Shaping a minibinder against a Ciona poly(ADP-ribose) polymerase

How does a small protein hold on to a surface that mixes greasy side chains, hydroxyls, charges and exposed backbone? Burying the greasy parts pays, but any polar group stripped of water needs a new partner. That is our problem on a poly(ADP-ribose) polymerase from Ciona, of which we may be seeing just one domain. Nothing here has been made or tested; structures and outcomes alike are computed.

The target sequence is: LERIQNVALYKQFLAQEEKVKNKMARAGVQNPVTRELFHGTSTDVCANIYKDGFDRSHAGKNATAYGKGVYFAVQSSYSHGFTSPGRNGYRTMFLAKVITGEYCQGDSSMITAPTKPGGFKNELYDSVVNDMGNPEMFVVFKDASVYPDYVLTYS

Our starting binder, 68 residues long, is: SKFSIVEKINPNIRRAVQEYDPKEGVTEEEFDRVASILTRIFGDFGYELVEEKRGKNSLITTFRKIPQ

Folding the sequences together gives this model.
């Protein structure tokens, strides 16, 4: 398990987190702003994630059932299913800080989060989920919504 | 500098070995954070932490499958 240190990405994440925190406070919403969630992926994309984070190029690579964004799971066992072994037989999973904010039900047609009803300035939801009754997967559509905190390499 | 191995000792036991560069200090806070993350990861697979051993530059955590 390795901690990822990328100052530029972290500053970008913090700015977005503050923006979403203030928006939720104005709306009186009590949800957590940020959650620690898992992302399983192939080993060949890890270097890009270290350097550039989970930018738009990662949208739709793992799944599209709830939208064409980047998918993060509550449970590591769920994320394990998205991993594949590299040449040395090792798999890769990230633990990321994800700005989940206010969320709604996702669907396969979404390329951005939908607008919130009654929101100011065409405000969008921050993320979408697989199931509003029991969120197990969050999908985000903005580069700044994710910071890759740790990476696990395992077999 | 940092390196992890998960050992599959038998179907019910997993051991995660974390090794750190001797030139880089490892704080108790970093050990606590890493142990917490590993416990969450293995917990989602149905394992519980049964032993934690902290060396100067290493952390060894041993997990046992919770009977279903």
């Amino acid at each position: 398990l390795e901690r990822i240190q990328n100052v530029a990405l972290y500053k970008q994440f913090l700015a977005q987190e503050e923006k979403v925190k203030n928006k939720m406070a104005r709306a009186g919403v009590q949800n957590p702003v940020t959650r620690e969630l898992f992302h399983g992926t192939s080993t060949d994309v890890c270097a890009n994630i270290y350097k550039d984070g989970f930018d738009r190029s990662h949208a739709g690579k793992n799944a599209t059932a709830y939208g064409k964004g980047v998918y993060f799971a509550v449970q590591s066992s769920y994320s394990h299913g998205f991993t594949s072994p590299g040449r040395n037989g090792y798999r890769t999973m990230f633990l990321a800080k994800v700005i989940t904010g206010e969320y709604c039900q996702g669907d396969s047609s979404m390329i951005t989060a939908p607008t919130k009803p009654g929101g100011f300035k065409n405000e969008l939801y921050d993320s979408v989920v697989n199931d509003m009754g029991n969120p197990e997967m969050f999908v985000v559509f903005k580069d700044a919504s994710v910071y890759p905190d740790y990476v696990l390499t395992y077999s | 500098s940092k390196f992890s191995i998960v050992e599959k000792i038998n179907p019910n036991i997993r051991r995660a070995v974390q090794e750190y560069d001797p030139k880089e200090g490892v704080t108790e806070e970093e050990f606590d954070r890493v142990a917490s993350i590993l416990t969450r990861i293995f917990g989602d697979f149905g394992y519980e932490l049964v032993e934690e051993k902290r060396g100067k530059n290493s952390l060894i955590t041993t997990f046992r499958k919770i009977p279903q």

The binder meets the target with a helix and two strands. Each round makes a mutation in the running best, initially this starting design.

Round one is V34I, in the binder's helix, and it is a probable wash. Valine leans against the target's L1, and so does isoleucine. The extra carbon finds no new partner, and we keep valine.

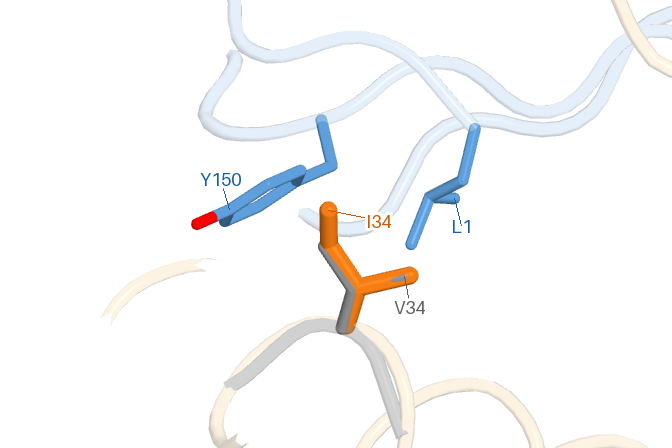
V34I near the target's L1 and Y150, with the old side chain gray, the new one orange and target residues blue. These views use one predicted model apiece and draw its polar contacts as dashes; some don't hold up in repeat predictions, and the text doesn't count them.

In round two, with D44K further along the helix, predicted association is disfavored relative to the running best. Aspartate lies against the target's Q75 and S76, with hydrogen bonds involving the S76 backbone and S77. With lysine, the model cannot place the binder reliably. A long, positive side chain may suit this spot poorly, though we have no trustworthy contacts to confirm it.

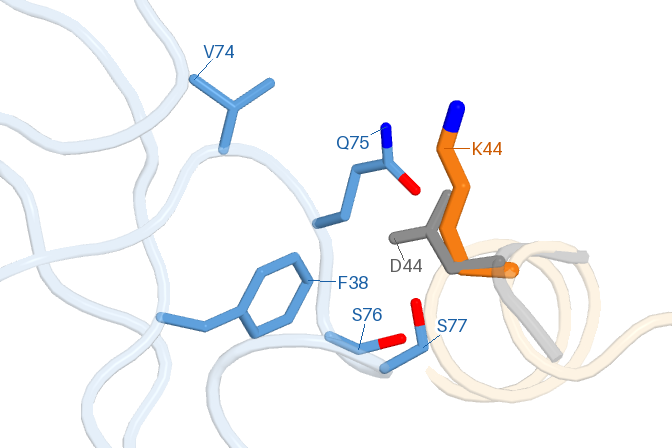
D44K with the target's V74, Q75, S76 and S77.

Round three brings F45M, and the complex is predicted to form far more readily. Phenylalanine rests on the target's S76, S77 and H80; methionine keeps S76 and H80 and reaches Y154. Meanwhile, in the binder's first strand, I5 gains contact with the target's Y90 and T153, and V6 pairs backbone to backbone with T153. Perhaps a flexible chain fills this space better than a rigid ring and lets the strand settle. We carry F45M forward.

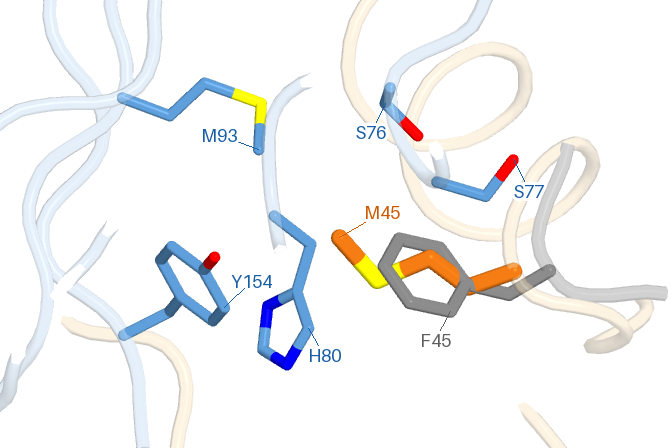
F45M with the target's S76, S77, H80 and Y154.

Round four, I41V, is neither a gain nor a loss in predicted binding. Either helix residue nestles among the target's F38, S76 and L152 and hydrogen-bonds to S76 through its backbone. The binder's Q18 stops leaning on the target's L1, at no evident cost. Isoleucine stays.

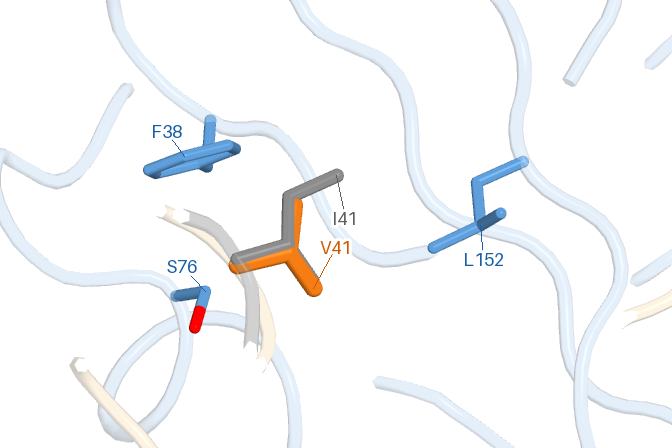
I41V with the target's F38, S76 and L152.

Round five, F42Q, is probably a severe impairment. From the helix, phenylalanine covers the target's L152 and Y154, whereas glutamine holds nothing consistently. The binder's R14 also loses its hydrogen bond to the target's S155 backbone. A polar amide seems a poor substitute for a ring on this hydrophobic patch.

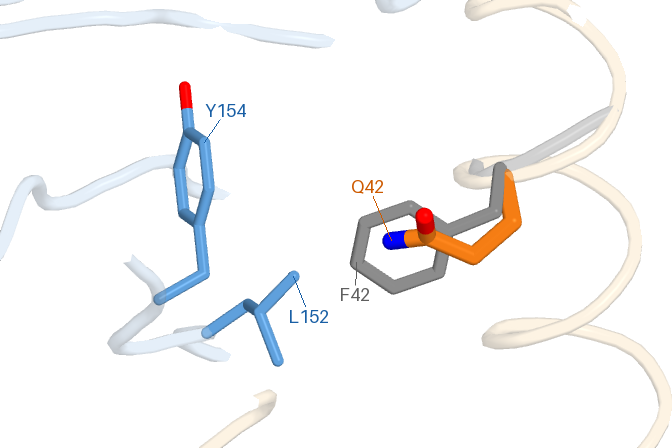
F42Q with the target's L152 and Y154.

For the binder carrying R14Y, in round six, modelled association is favored over the running best. Arginine, on the second strand, hydrogen-bonds to the target's S155 backbone. Tyrosine keeps that bond and also lies against the target's Y154. The binder's M45 trades S76 and Y154 for S77, and I5 leaves T153. The likely advantage is that tyrosine offers both a donor and a broad aromatic face. R14Y joins F45M in the running best.

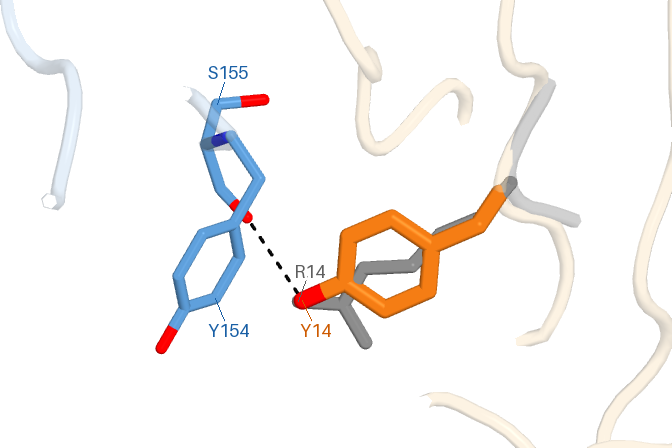
R14Y with the target's Y154 and S155.

Upon M45A, in round seven, the complex is expected to form less readily. Methionine reaches the target's S77 and H80, while alanine only grazes S76 and S77. The binder's Y14 also loses Y154, and F42 loses L152. So the earlier gain probably involves more than removing a bulky ring: this space still needs filling.

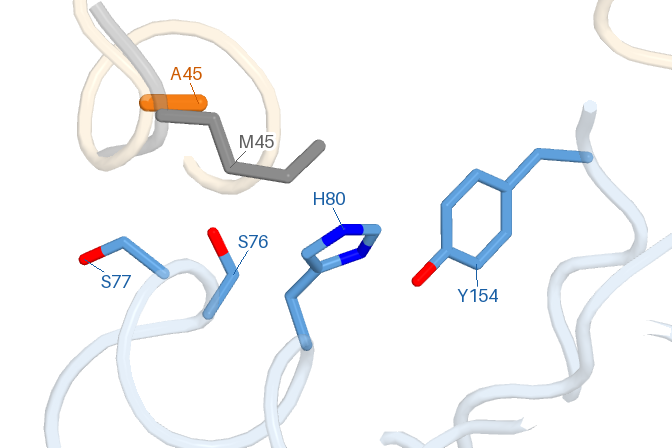
M45A with the target's S76, S77, H80 and Y154.

In round eight, D44Q leaves predicted binding level with the running best. Glutamine retains the contact with the target's Q75 and the bond to the S76 backbone, and adds hydrogen bonds with S76 and S77. Nearby, the binder's R40 exchanges its bond to the V74 backbone for a salt bridge with E36. The negative charge looks dispensable, but the added bonds buy nothing, and aspartate stays.

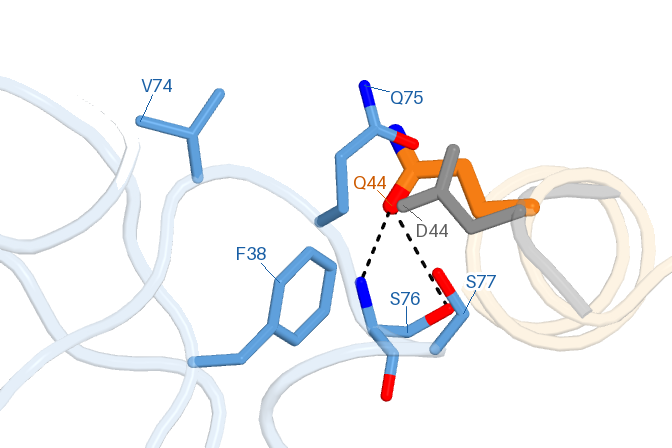
D44Q with the target's V74, Q75, S76 and S77.

Round nine, K8T in the first strand, is a probable impairment. Both residues bond to the target's S155 through their own backbone. The neighboring binder residue E7 loses its hydrogen bond to S155, but R33 gains a salt bridge with the target's D149 and M45 regains Y154. These mixed changes don't clearly explain the result.

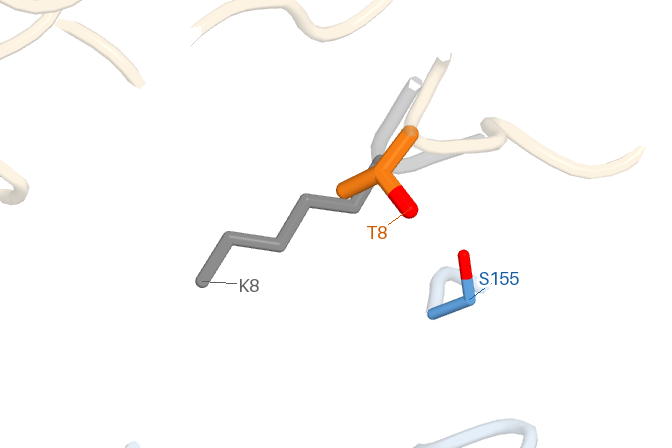
K8T beside the target's S155.

Round ten tries I41V again, now alongside Y14, and predicted association is on par with the running best. Valine preserves isoleucine's contacts with the target's F38, S76 and L152. The binder's M45 picks up Y154 as V6 lets go of L152. Either branched hydrophobic residue seems sufficient, and we retain isoleucine.

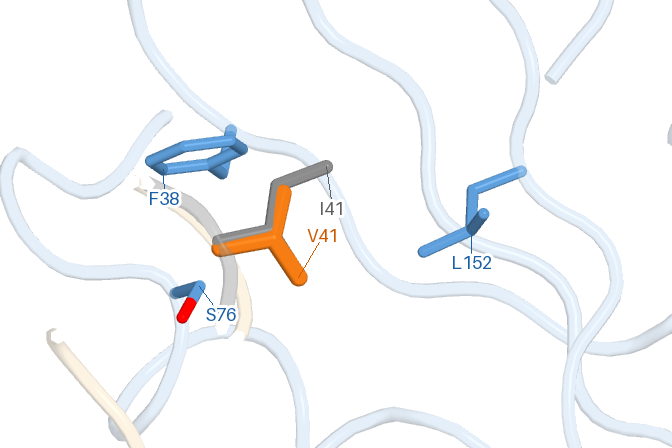
I41V with the target's F38, S76 and L152.

With V34D, in round eleven, the modelled complex forms about as readily. Aspartate touches the target's L1 just as valine does, while the binder's R33 swaps its salt bridge with E36 for a hydrogen bond to Y150. Burying a charge is normally expensive, so this position is probably partly exposed to water. Valine remains.

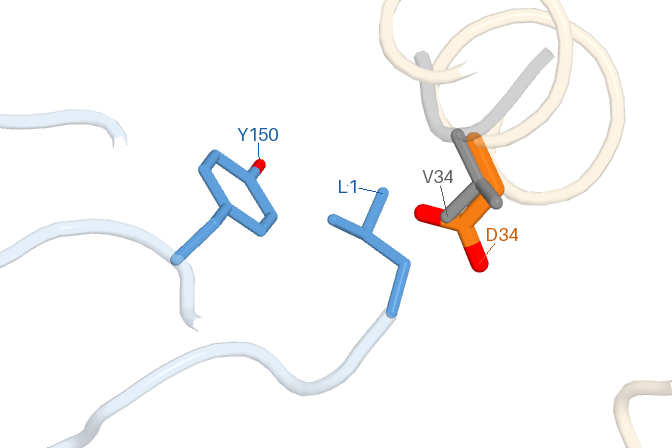
V34D near the target's L1 and Y150.

Round twelve, Y14M, is a step backward in predicted binding. Tyrosine lies on the target's Y154 and bonds to the S155 backbone; methionine merely brushes S155. The binder's V6 loses L152 and E7 loses its bond to S155, although M45 gains S76 and Y154. Hydrophobicity alone apparently cannot replace a ring with a donor at its tip.

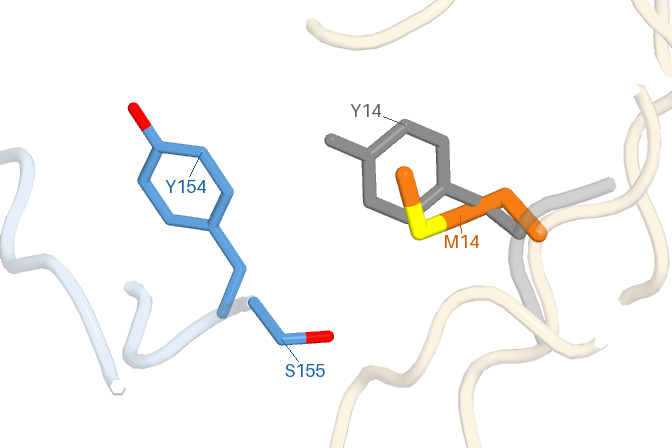
Y14M with the target's Y154 and S155.

Round thirteen, K2R at the start of the first strand, is probably a wash. Lysine has no lasting partner in the running best, and arginine only skims the target's E2. Opposite charges out in water often contribute little, which may be the case here. We keep lysine.

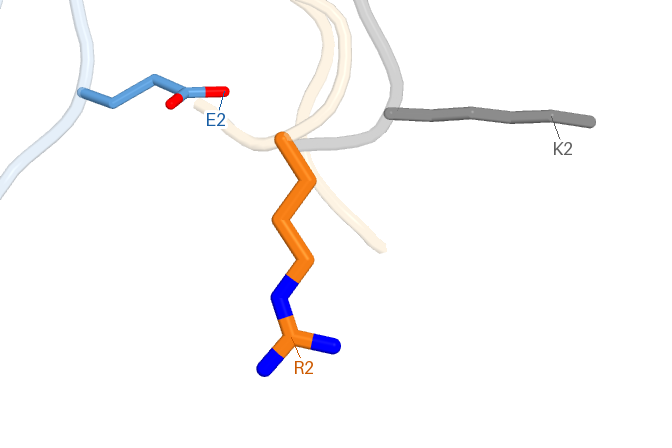
K2R near the target's E2.

Round fourteen returns to V34I, and computed association again matches the running best. Both side chains touch the target's L1, and the binder's S4 gains a contact with E2. With valine, isoleucine and aspartate faring alike, this position looks permissive, and it stays as it is.

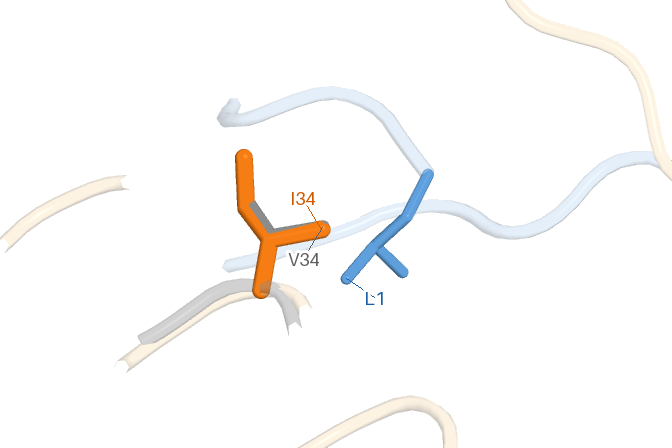
V34I beside the target's L1.

Upon V6F, in round fifteen, the complex is predicted to form less readily. Like valine, phenylalanine contacts the target's L152 and Y154 and pairs its backbone with T153 and S155. The binder's I5 and M45 even gain contacts, though E7 loses its bond to S155. The ring may crowd the paired strands, but the contacts alone don't establish that.

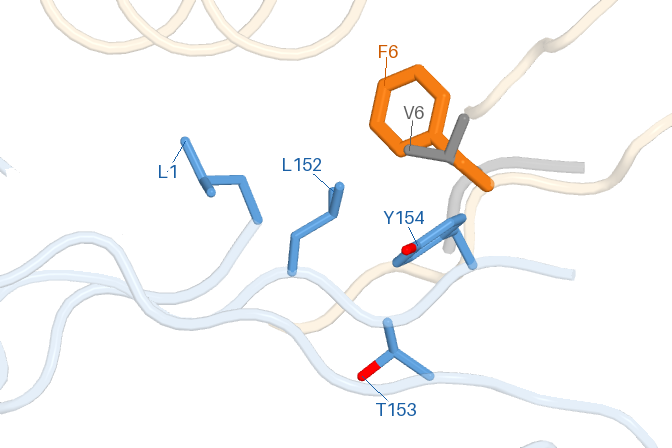
V6F with the target's L152, T153 and Y154.

Round sixteen, R33H in the helix, brings neither gain nor loss in predicted binding. Arginine's salt bridge with the target's E36 gives way to a histidine hydrogen bond with Y150. The binder's R40 takes over the bridge and releases the V74 backbone, while V6 loses L152. That handover may cushion the change. Arginine is retained.

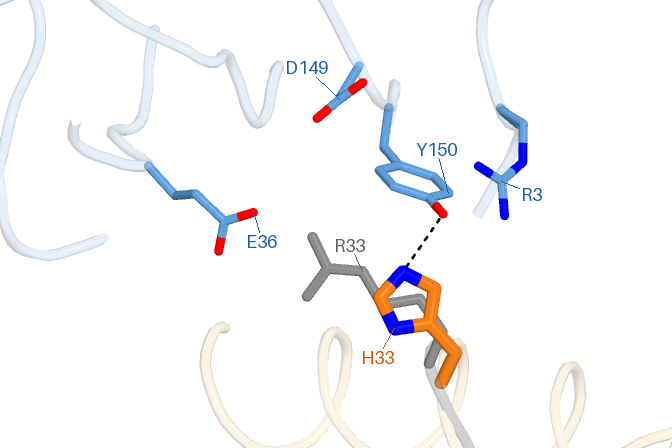
R33H with the target's E36, D149 and Y150.

Round seventeen, E7R in the first strand, is another probable wash. Glutamate rests against the target's Y90 and hydrogen-bonds to Y90 and S155. Arginine keeps only a bond to Y90, while the binder's I5 regains T153. Since even a charge reversal is tolerated, we should hesitate to blame earlier setbacks on losing the bond from E7 to S155. Glutamate stays.

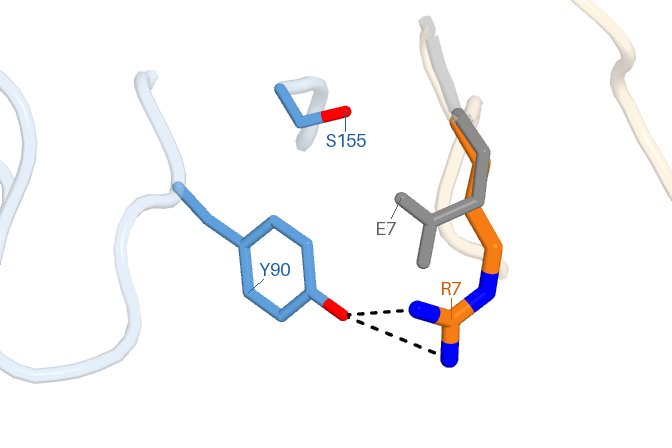
E7R with the target's Y90 and S155.

For D44N, in round eighteen, expected association is on par with the running best. Asparagine preserves aspartate's contacts with the target's Q75 and S76, including the bond to the S76 backbone, and its own backbone bonds to S77. Aspartate and both amides can accept a hydrogen bond through their side chains, and lysine cannot, which may explain the pattern here. We keep aspartate.

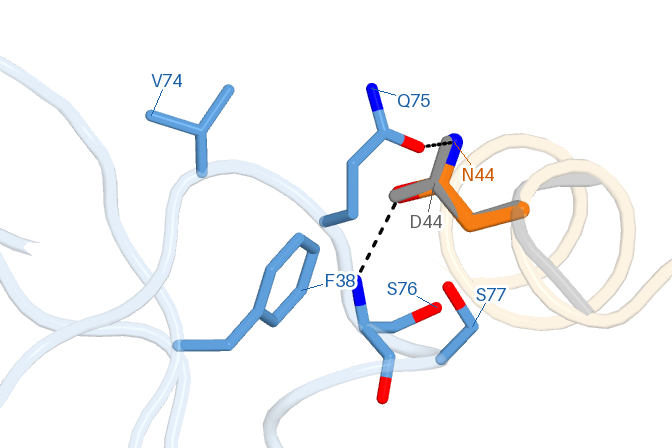
D44N with the target's V74, Q75, S76 and S77.

Round nineteen revisits F42Q, with Y14 present, and the complex is predicted to form far less readily. Phenylalanine's contact with the target's L152 disappears, and the binder shifts position. Glutamine now touches Y154 and bonds to the S155 backbone, and the binder's E24 and V26 find partners around the target's R3 and Q5. But V6 loses L152, Y154 and its backbone pairing with T153. The ring probably helps seat the whole interface, and the new contacts do not compensate.

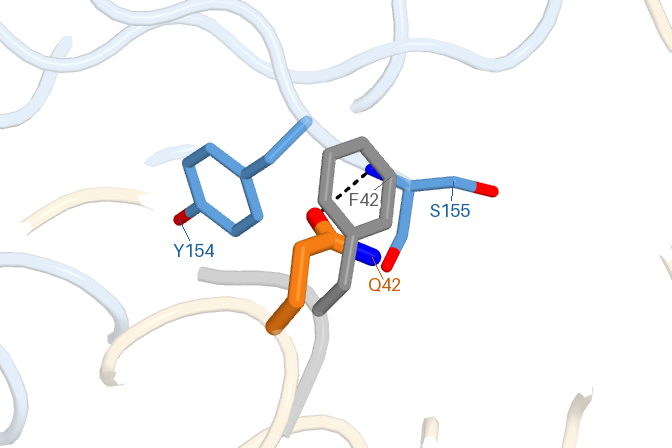
F42Q with the target's Y154 and S155, the old binder laid onto the new pose.

Our best design, then, carries F45M and R14Y. Its predicted binding is far better than that of the start, and its interface is modelled with confidence.

Its sequence is: SKFSIVEKINPNIYRAVQEYDPKEGVTEEEFDRVASILTRIFGDMGYELVEEKRGKNSLITTFRKIPQ

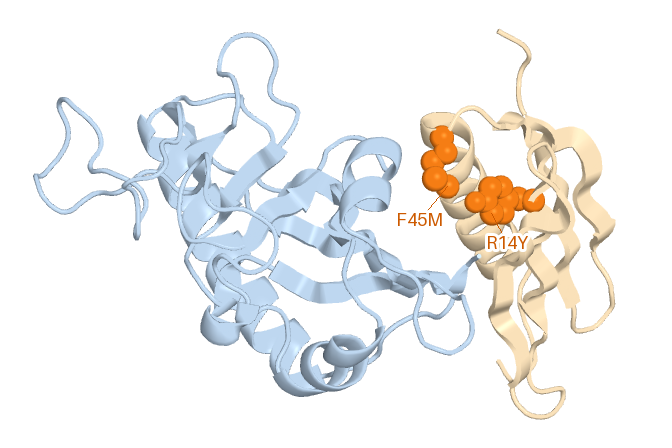
The whole final complex, with the target pale blue, the binder pale orange and the side chains that differ from the start as orange spheres.

So what does this target want? The predictions favor a hydrophobic core built around its L152 and Y154: phenylalanine at binder position 42, compact valine at 6, whose backbone pairs with the target's T153 and S155, and tyrosine at 14 for both ring contact and a hydrogen bond. They favor flexible methionine at 45, against the target's S77 and H80, isoleucine or valine at 41, and aspartate or an amide at 44. The binder's I37 and R40 also sit in the interface, but are never varied.

Binder positions 2, 7, 33 and 34 tolerate the changes tried, with no predicted gain. The predictions argue most strongly against glutamine at 42, and also against lysine at 44, alanine or phenylalanine at 45, methionine at 14, phenylalanine at 6 and, for unclear reasons, threonine at 8.